Editing a nanobody against an extradiol ring-cleavage dioxygenase

The target is an extradiol ring-cleavage dioxygenase from Actinomycetota, possibly a single domain of it: MSLDRFNPDLAVHRLVQELKRDRILREEFERDPAAVAERSGLSAAEVAAIRGRDFKALFELGMHPFLLGQLSRLIFGTTEGTATSAAAEALVASLRGEDAPAS

The starting nanobody, numbered sequentially along its chain, is: EVQLVESGGGLVQPGGSLRLSCAASGRTSSLDDMGWFRQAPGQEREFVALIDLYVGITDYSDSAKGRFTISRDNAKNTVYLQMNSLKPEDTGVYFCAAMSYRPRLTEYWGQGTQVTVSS

The two are predicted to dock like this:
Amino acid sequence: MSLDRFNPDLAVHRLVQELKRDRILREEFERDPAAVAERSGLSAAEVAAIRGRDFKALFELGMHPFLLGQLSRLIFGTTEGTATSAAAEALVASLRGEDAPAS
Amino acid sequence: EVQLVESGGGLVQPGGSLRLSCAASGRTSSLDDMGWFRQAPGQEREFVALIDLYVGITDYSDSAKGRFTISRDNAKNTVYLQMNSLKPEDTGVYFCAAMSYRPRLTEYWGQGTQVTVSS
């Protein structure tokens, strides 16, 4: 995957960092992800993707693969120091079509 | 502006170990994540590991899990990649990467350090 396909101005990039560093914000996000996303300045498309846990939509909006994996961990509620980004990495690989040889 | 300098690469036999270092300098207080990518000849750069510089959460590629460990020395603005049980398929140039997410996502890259795993 090319790292130059991401949108550097995508607001969800900043939201992920805030969620990693602020437990109270994470708790609010769990209760109402759309409200937190709107308050953080995310676009309507980003908010809809977060509400629906639509990682493909976030990828298509230009979310960086590093942050897509970290967001999946935040959404699935992993404990501190336990990273389970394999599901998000598998999703990102699937979105790139690497496991669809259909020749 | 941030500069990244990798070191610790070299030639090692299969099953061996190497420890890579990446020292960050410049406006390092703006950095949010640091990590490692690698690139074999004729291949695209692939993710290896990352560490969050504030809370210390780590993440690894499937090929790195169980064999590689990323760590950080906060006082030195340096991250390390301990690579154990090295295999020939780990051969490549290892690049340090750092990310700043405010106000917009910015990537910083080192020049790379060669790791060769060969009998």

All structures and binding outcomes here are computed predictions, and none has been measured.

1. In simulations of the complex, the D52Y mutant binds less favorably than the starting nanobody, which is the first working design. The binder's Asp52, in CDR2, lies against the target's Lys20 and forms a salt bridge with it. Tyrosine removes the charge and adds a bulky ring, and either could be the problem. The mutant cannot be placed reliably on the target, and Asp52 stays.

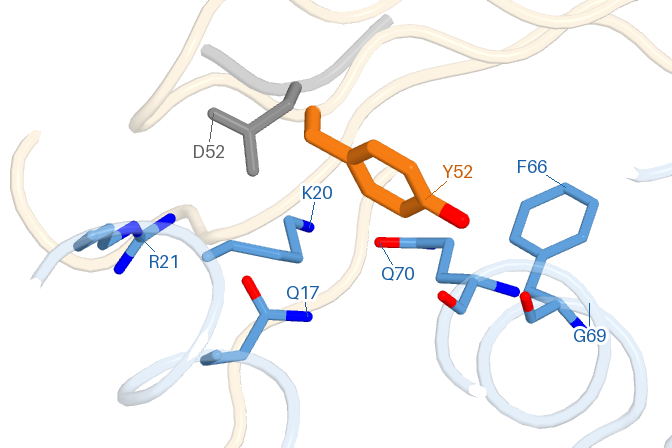
D52Y overlaid on the earlier pose near the target's Lys20 and Gln70, with the old side chain gray, the new one orange and target residues blue. Each close-up shows one of several predicted models, with close polar atoms joined by dashes; a bond that most other predictions lack is treated as absent in the text.

2. Applied to the working design, D59Y is predicted to be about neutral for binding. Asp59 in CDR2 donates no bulk to the interface, but it hydrogen-bonds to the target's Ser85 and sits near the like-charged Glu89. Losing a bond and relieving a repulsion may cancel out, although the mutant's pose is too uncertain to confirm this. The edit is not kept.

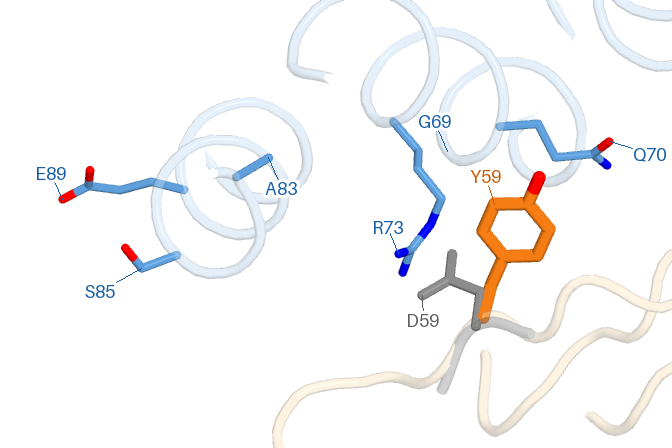
D59Y with the target's Arg73, Ser85 and Glu89.

3. Swapping in D33T is expected to leave the nanobody a weaker binder. Asp33 in CDR1 makes both a salt bridge to the target's Lys20 and a hydrogen bond to its Gln70. Neutral, branched threonine cannot replace the salt bridge, which probably explains the loss, though no dependable model of this complex emerges. Asp33 is retained.

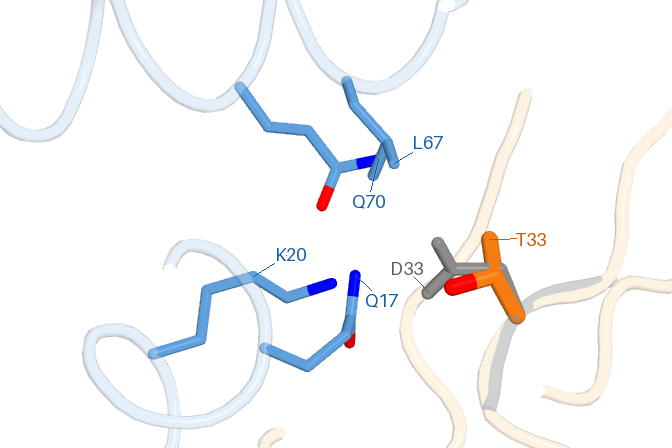
D33T overlaid on the earlier pose, near the target's Lys20 and Gln70.

4. The L105H mutant is predicted to be a much stronger binder than the working design. Leu105 in CDR3 touches the target's Phe6, Pro8, His13 and His64 and shares a backbone hydrogen bond with Pro8. Histidine keeps only the Phe6 contact, but the nanobody settles into a different position. Its Tyr54 gains a hydrogen bond to the target's Arg21, and its Val55 reaches Lys20 and Thr79. Binder Asp62 no longer faces the like-charged target Glu89, while Asp52 loses its salt bridge and Arg104 leaves target Pro8. The benefit seems to come from this overall rearrangement, and the mutant becomes the working design.

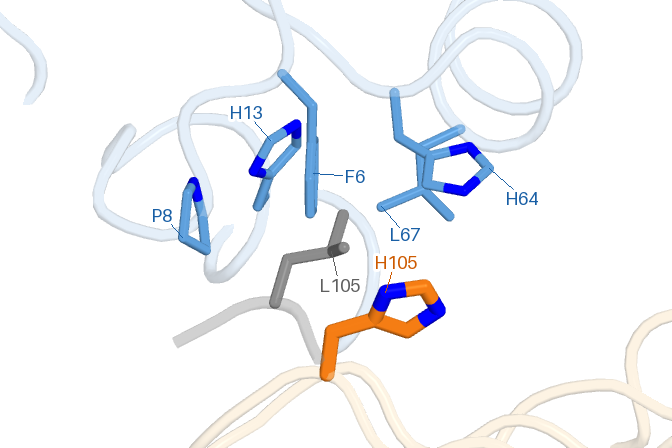
L105H with the target's Phe6, Pro8, His13 and His64.

5. S30N appears in the models to have little effect on binding. Position 30 in CDR1 only grazes the target's Arg21, whether it holds serine or asparagine, so it probably contributes little. The binder's Val55 and Ile57 lose touch with target Thr79 at no evident cost. Ser30 stays.

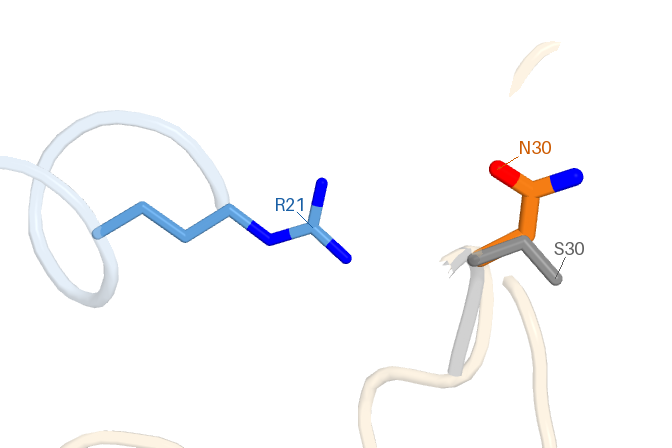
S30N beside the target's Arg21.

6. I57Y is predicted to strongly disfavor complex formation. Ile57 in CDR2 nestles among the target's Gln70, Arg73, Leu74 and Thr79, a patch whose hydrocarbon portions suit a nonpolar side chain. Tyrosine is longer and has a polar tip, but the mutant yields no trustworthy pose, so the contacts cannot show what goes wrong. The edit is dropped.

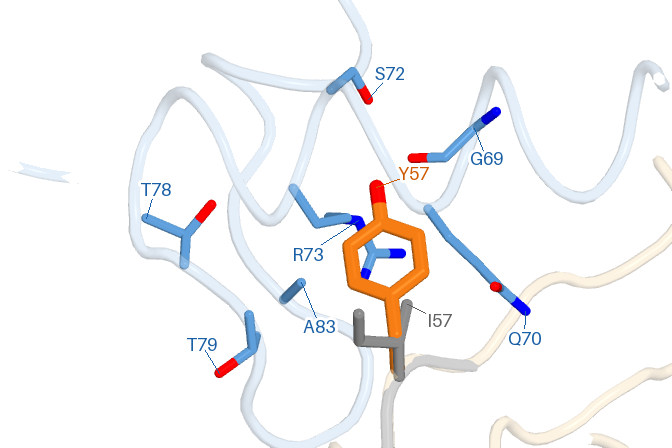
I57Y overlaid on the earlier pose, near the target's Gln70, Arg73 and Thr79.

7. In simulations, the Y54R mutant binds far less favorably than the working design. Tyr54 in CDR2 rests against the target's Lys20 and Arg21 and hydrogen-bonds to the latter. Arginine gives up the ring and brings a positive charge to two positive neighbors. That is a plausible cause, though the mutant's position on the target is unresolved. Tyr54 is kept.

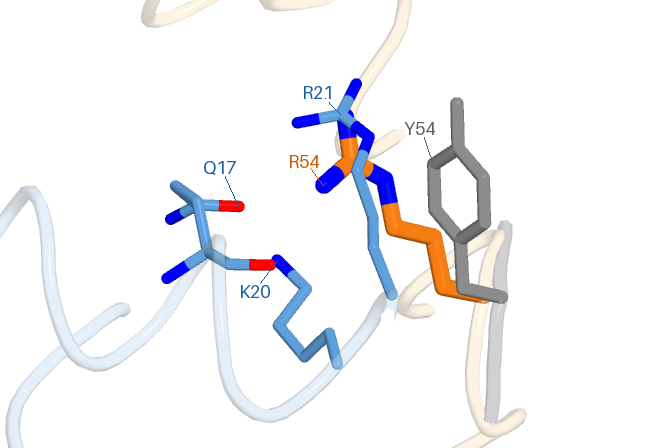
Y54R overlaid on the earlier pose, near the target's Gln17, Lys20 and Arg21.

8. Applied to the working design, D52K is predicted to disfavor binding sharply, and it gives no reliable pose. The binder's Asp52 now touches the target's Lys20 without a salt bridge, yet a lysine here would still put like charges side by side. Taken with D52Y, this suggests that the position needs a short side chain, an acidic one, or both. Asp52 remains.

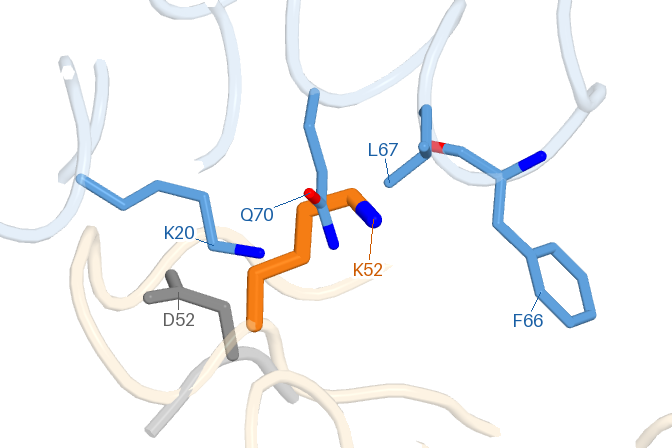
D52K overlaid on the earlier pose, near the target's Lys20, Phe66 and Gln70.

9. Swapping in R102I is expected to make the nanobody a stronger binder. Arg102 in CDR3 lies against the target's Arg14 and Gln17, whereas isoleucine lies against His13 and Arg14 on the same helix. The edit probably helps by removing a positive charge beside Arg14 while still covering the helix with a nonpolar side chain. It joins L105H in the working design.

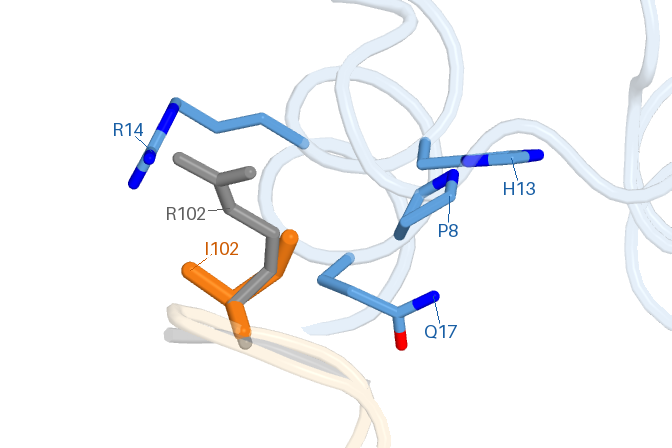
R102I with the target's His13, Arg14 and Gln17.

10. The S29E/V55F mutant is predicted to be a much weaker binder than the working design. Ser29 in CDR1 only brushes the target's Arg21, while Val55 in CDR2 fits against its Lys20, Arg26 and Thr78. Phenylalanine may be too large for that space, but the complex is not modelled reliably and the glutamate's effect cannot be separated out. Neither edit is kept.

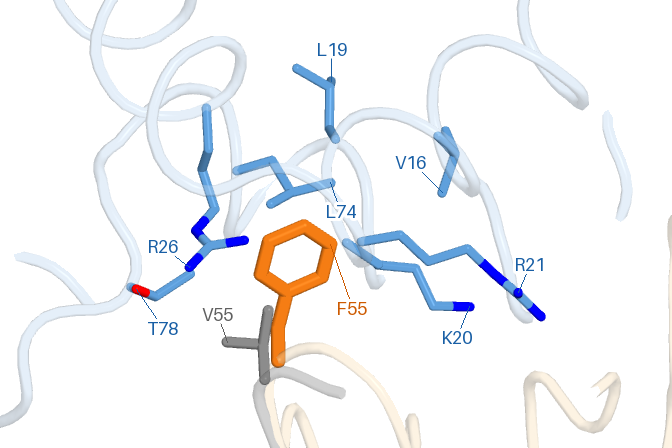
V55F overlaid on the earlier pose, near the target's Lys20, Arg26 and Thr78.

11. Y54E/V55T appears in the predictions to impair binding severely. Glutamate might seem a good partner for the target's Lys20 and Arg21, but it removes the tyrosine ring that lies against them. Threonine keeps the shape of the binder's Val55 while making it more polar. With two edits and no settled pose, the loss cannot be assigned to either, and both are discarded.

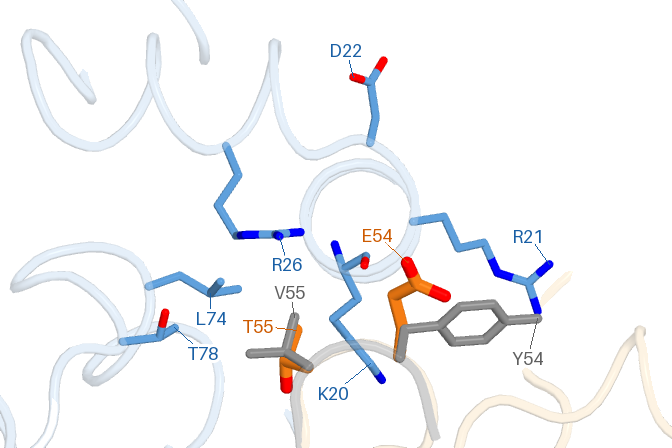
Y54E/V55T overlaid on the earlier pose, near the target's Lys20, Arg21 and Arg26.

12. I57Y, now on a design carrying Ile102, is predicted to leave complex formation essentially unaffected. Tyrosine preserves the isoleucine's contacts with the target's Gln70, Arg73 and Leu74 but not Thr78, and the binder's Tyr101 slips away from target Gln17. So a ring can fit here. The contacts do not explain why the same edit fared so poorly in mutant 6, a caution against reading much into one result. Ile57 stays.

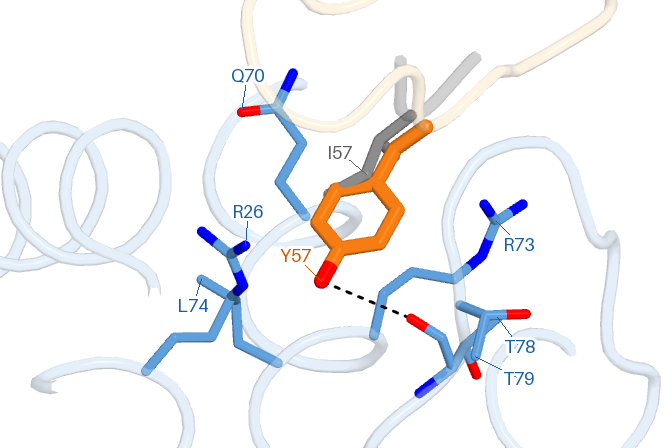
I57Y with the target's Gln70, Arg73, Leu74 and Thr78.

13. In simulations, the Y54G/H105L mutant binds far less favorably than the working design. Gly54 makes no lasting contact with the target, and the restored Leu105 returns to the target's Pro8, His13 and His64, backbone bond included. The nanobody moves, with its Asp52 and Asp59 forming salt bridges to target Lys20 and Arg73. However, its Val55 leaves Lys20 and Arg26, and its Ile57 leaves Gln70. The new bridges apparently cannot make up for the lost CDR2 packing. Either edit could contribute, and neither is kept.

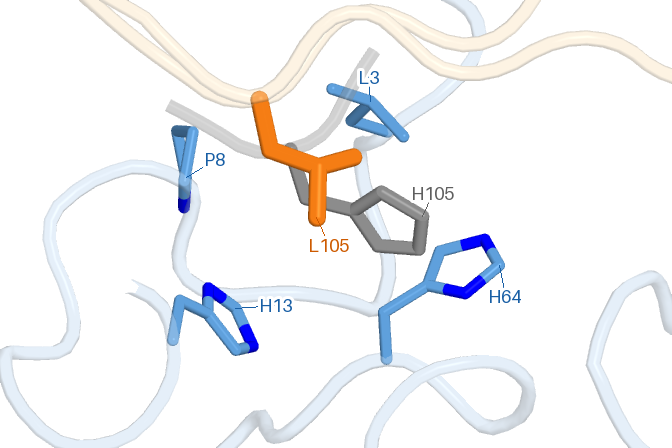
H105L, with the old binder overlaid on the new pose, near the target's Pro8, His13 and His64.

14. Applied to the working design, Y54F/Y101R is predicted to disfavor binding strongly. Phenylalanine lacks the hydroxyl with which Tyr54 can hydrogen-bond to the target's Arg21. Arginine replaces Tyr101 of CDR3, whose ring spans the target's Gln17, His64 and Leu67, and adds positive charge near a basic helix. Either could be costly, but the mutant's binding mode is uncertain. Both tyrosines stay.

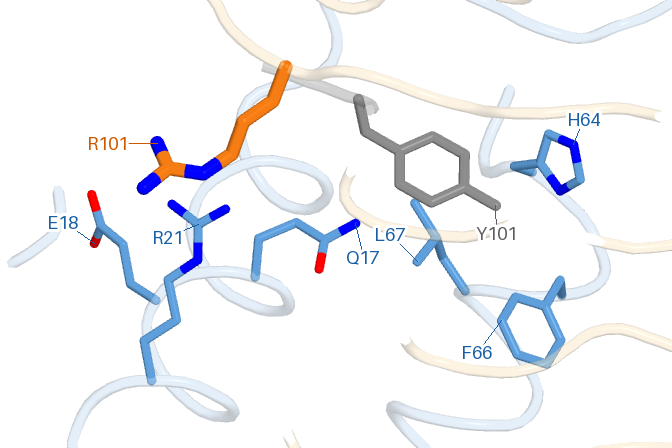
Y101R with the target's Gln17, Arg21, His64 and Leu67.

15. Swapping in S29Y/Y101I is expected to leave a much weaker binder. Tyr29 gains a backbone hydrogen bond to the target's Arg21. Ile101 touches the target's His13 and Gln17 but no longer reaches His64 or Leu67, and the binder's Ile102 loses His13. The shorter side chain at 101 may fail to bridge the two parts of the site, though that edit is not tested alone. The pair is dropped.

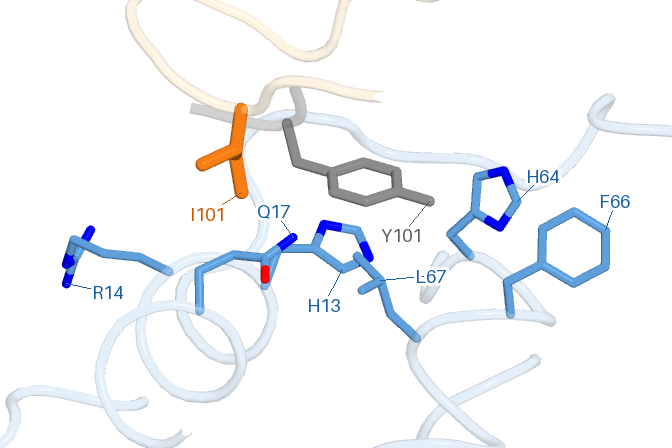
Y101I with the target's His13, Gln17, His64 and Leu67.

16. The M99I/H105Y mutant is predicted to be a stronger binder than the working design. Both positions are in CDR3. Met99 only skims the target's Phe66, whereas the branched isoleucine sits firmly against it. Tyr105 keeps the histidine's contact with target Phe6 and also reaches His64, both touching it and forming a hydrogen bond. Each edit plausibly helps, but their shares are unknown. Both enter the working design.

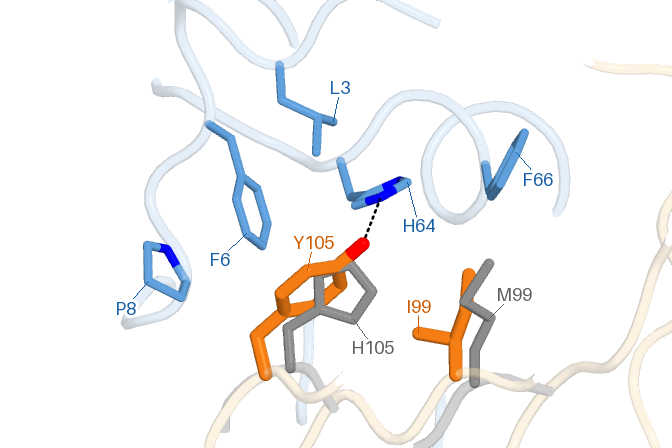
M99I/H105Y with the target's Phe6, His64 and Phe66.

17. T58Y appears in the models to make little difference to binding. Thr58 in CDR2 has a backbone hydrogen bond to the target's Arg73, while Tyr58 makes only glancing contact with Arg73 and Gly81. The large ring seems to find little to grip, and the lost bond carries no clear penalty. Thr58 is retained.

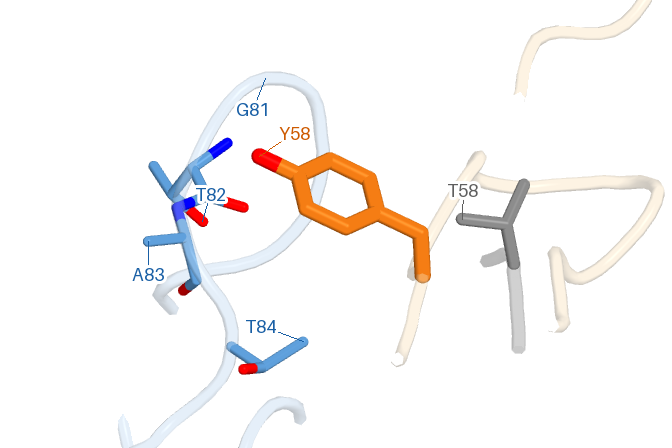
T58Y with the target's Gly81, Thr82, Ala83 and Thr84.

18. I57F is predicted to leave complex formation about unchanged. Like tyrosine in mutant 12, phenylalanine at this CDR2 position covers the target's Gln70, Arg73 and Leu74, but it misses Thr79, which isoleucine reaches. The extra bulk seems to add nothing, so Ile57 stays.

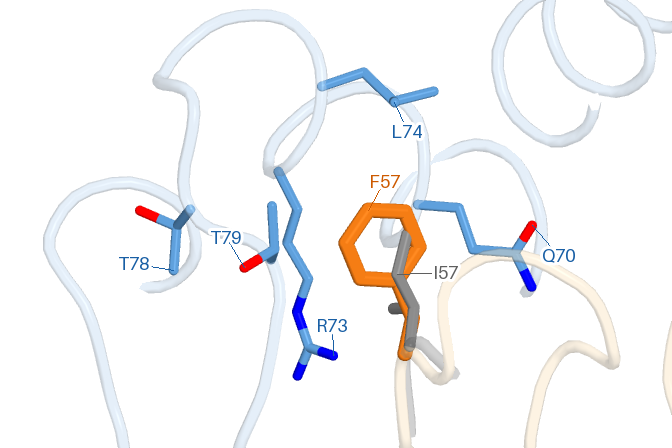
I57F with the target's Gln70, Arg73, Leu74 and Thr79.

19. In simulations, the Y101F/Y105F mutant binds far less favorably than the working design. Each edit removes only a hydroxyl from CDR3. Phe101 keeps the target's Gln17 and Leu67 but loses His64, and Phe105 still touches Phe6 and His64 but makes no hydrogen bond. The nanobody also changes position, and its Ile102 leaves target His13. At least one hydroxyl seems important, perhaps for securing the loop around His64. Neither edit is kept.

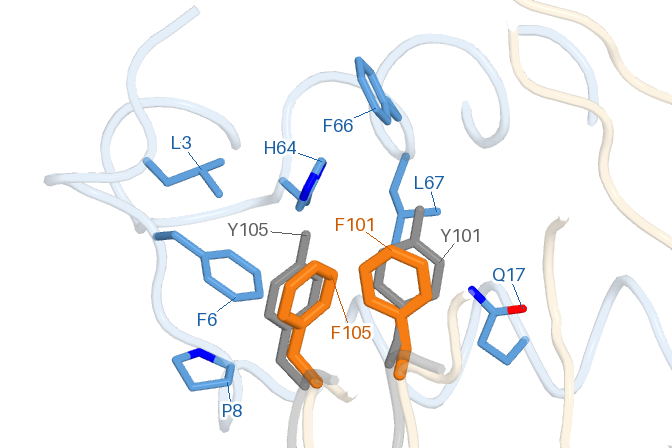
Y101F/Y105F with the target's Phe6, Gln17, His64 and Leu67.

The best design overall is mutant 16, which differs from the start by M99I/R102I/L105Y. Its interface is modelled with confidence, and it is predicted to bind far better than the starting nanobody. Its sequence is: EVQLVESGGGLVQPGGSLRLSCAASGRTSSLDDMGWFRQAPGQEREFVALIDLYVGITDYSDSAKGRFTISRDNAKNTVYLQMNSLKPEDTGVYFCAAISYIPRYTEYWGQGTQVTVSS

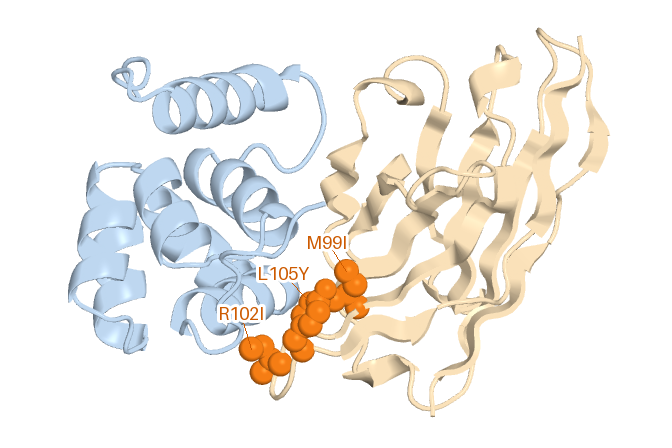
The whole final complex, with the target pale blue, the binder pale orange and the side chains that differ from the start as orange spheres.

Against this target, the predictions favor acidic and aromatic side chains around the basic pair Lys20 and Arg21. The binder's Asp33 and Asp32 form salt bridges with these two, Asp52 sits against Lys20, and Tyr54 lies along both and hydrogen-bonds to Arg21. Beside them, the models favor compact nonpolar residues, with Val55 against the target's Lys20 and Arg26 and Ile57 against its Gln70, Arg73 and Leu74. Rings at 57 bring no gain.

The target's Phe66 is covered by a hydrophobic group made of the binder's Phe37, Phe47, Leu50 and Ile99. In the rest of CDR3, the predictions favor isoleucine at 102, against target His13 and Arg14, and tyrosines at 101 and 105, flanking His64. Binder positions 30, 58 and 59 offer no gain with the edits tried.

The predictions argue against positive charge at binder positions 52, 54 and 102, against replacing Asp33, and against stripping both CDR3 tyrosines of their hydroxyls. Every mutant that replaces Tyr54, Val55 or Tyr101 is predicted to bind much more weakly, although only Tyr54 is tested on its own.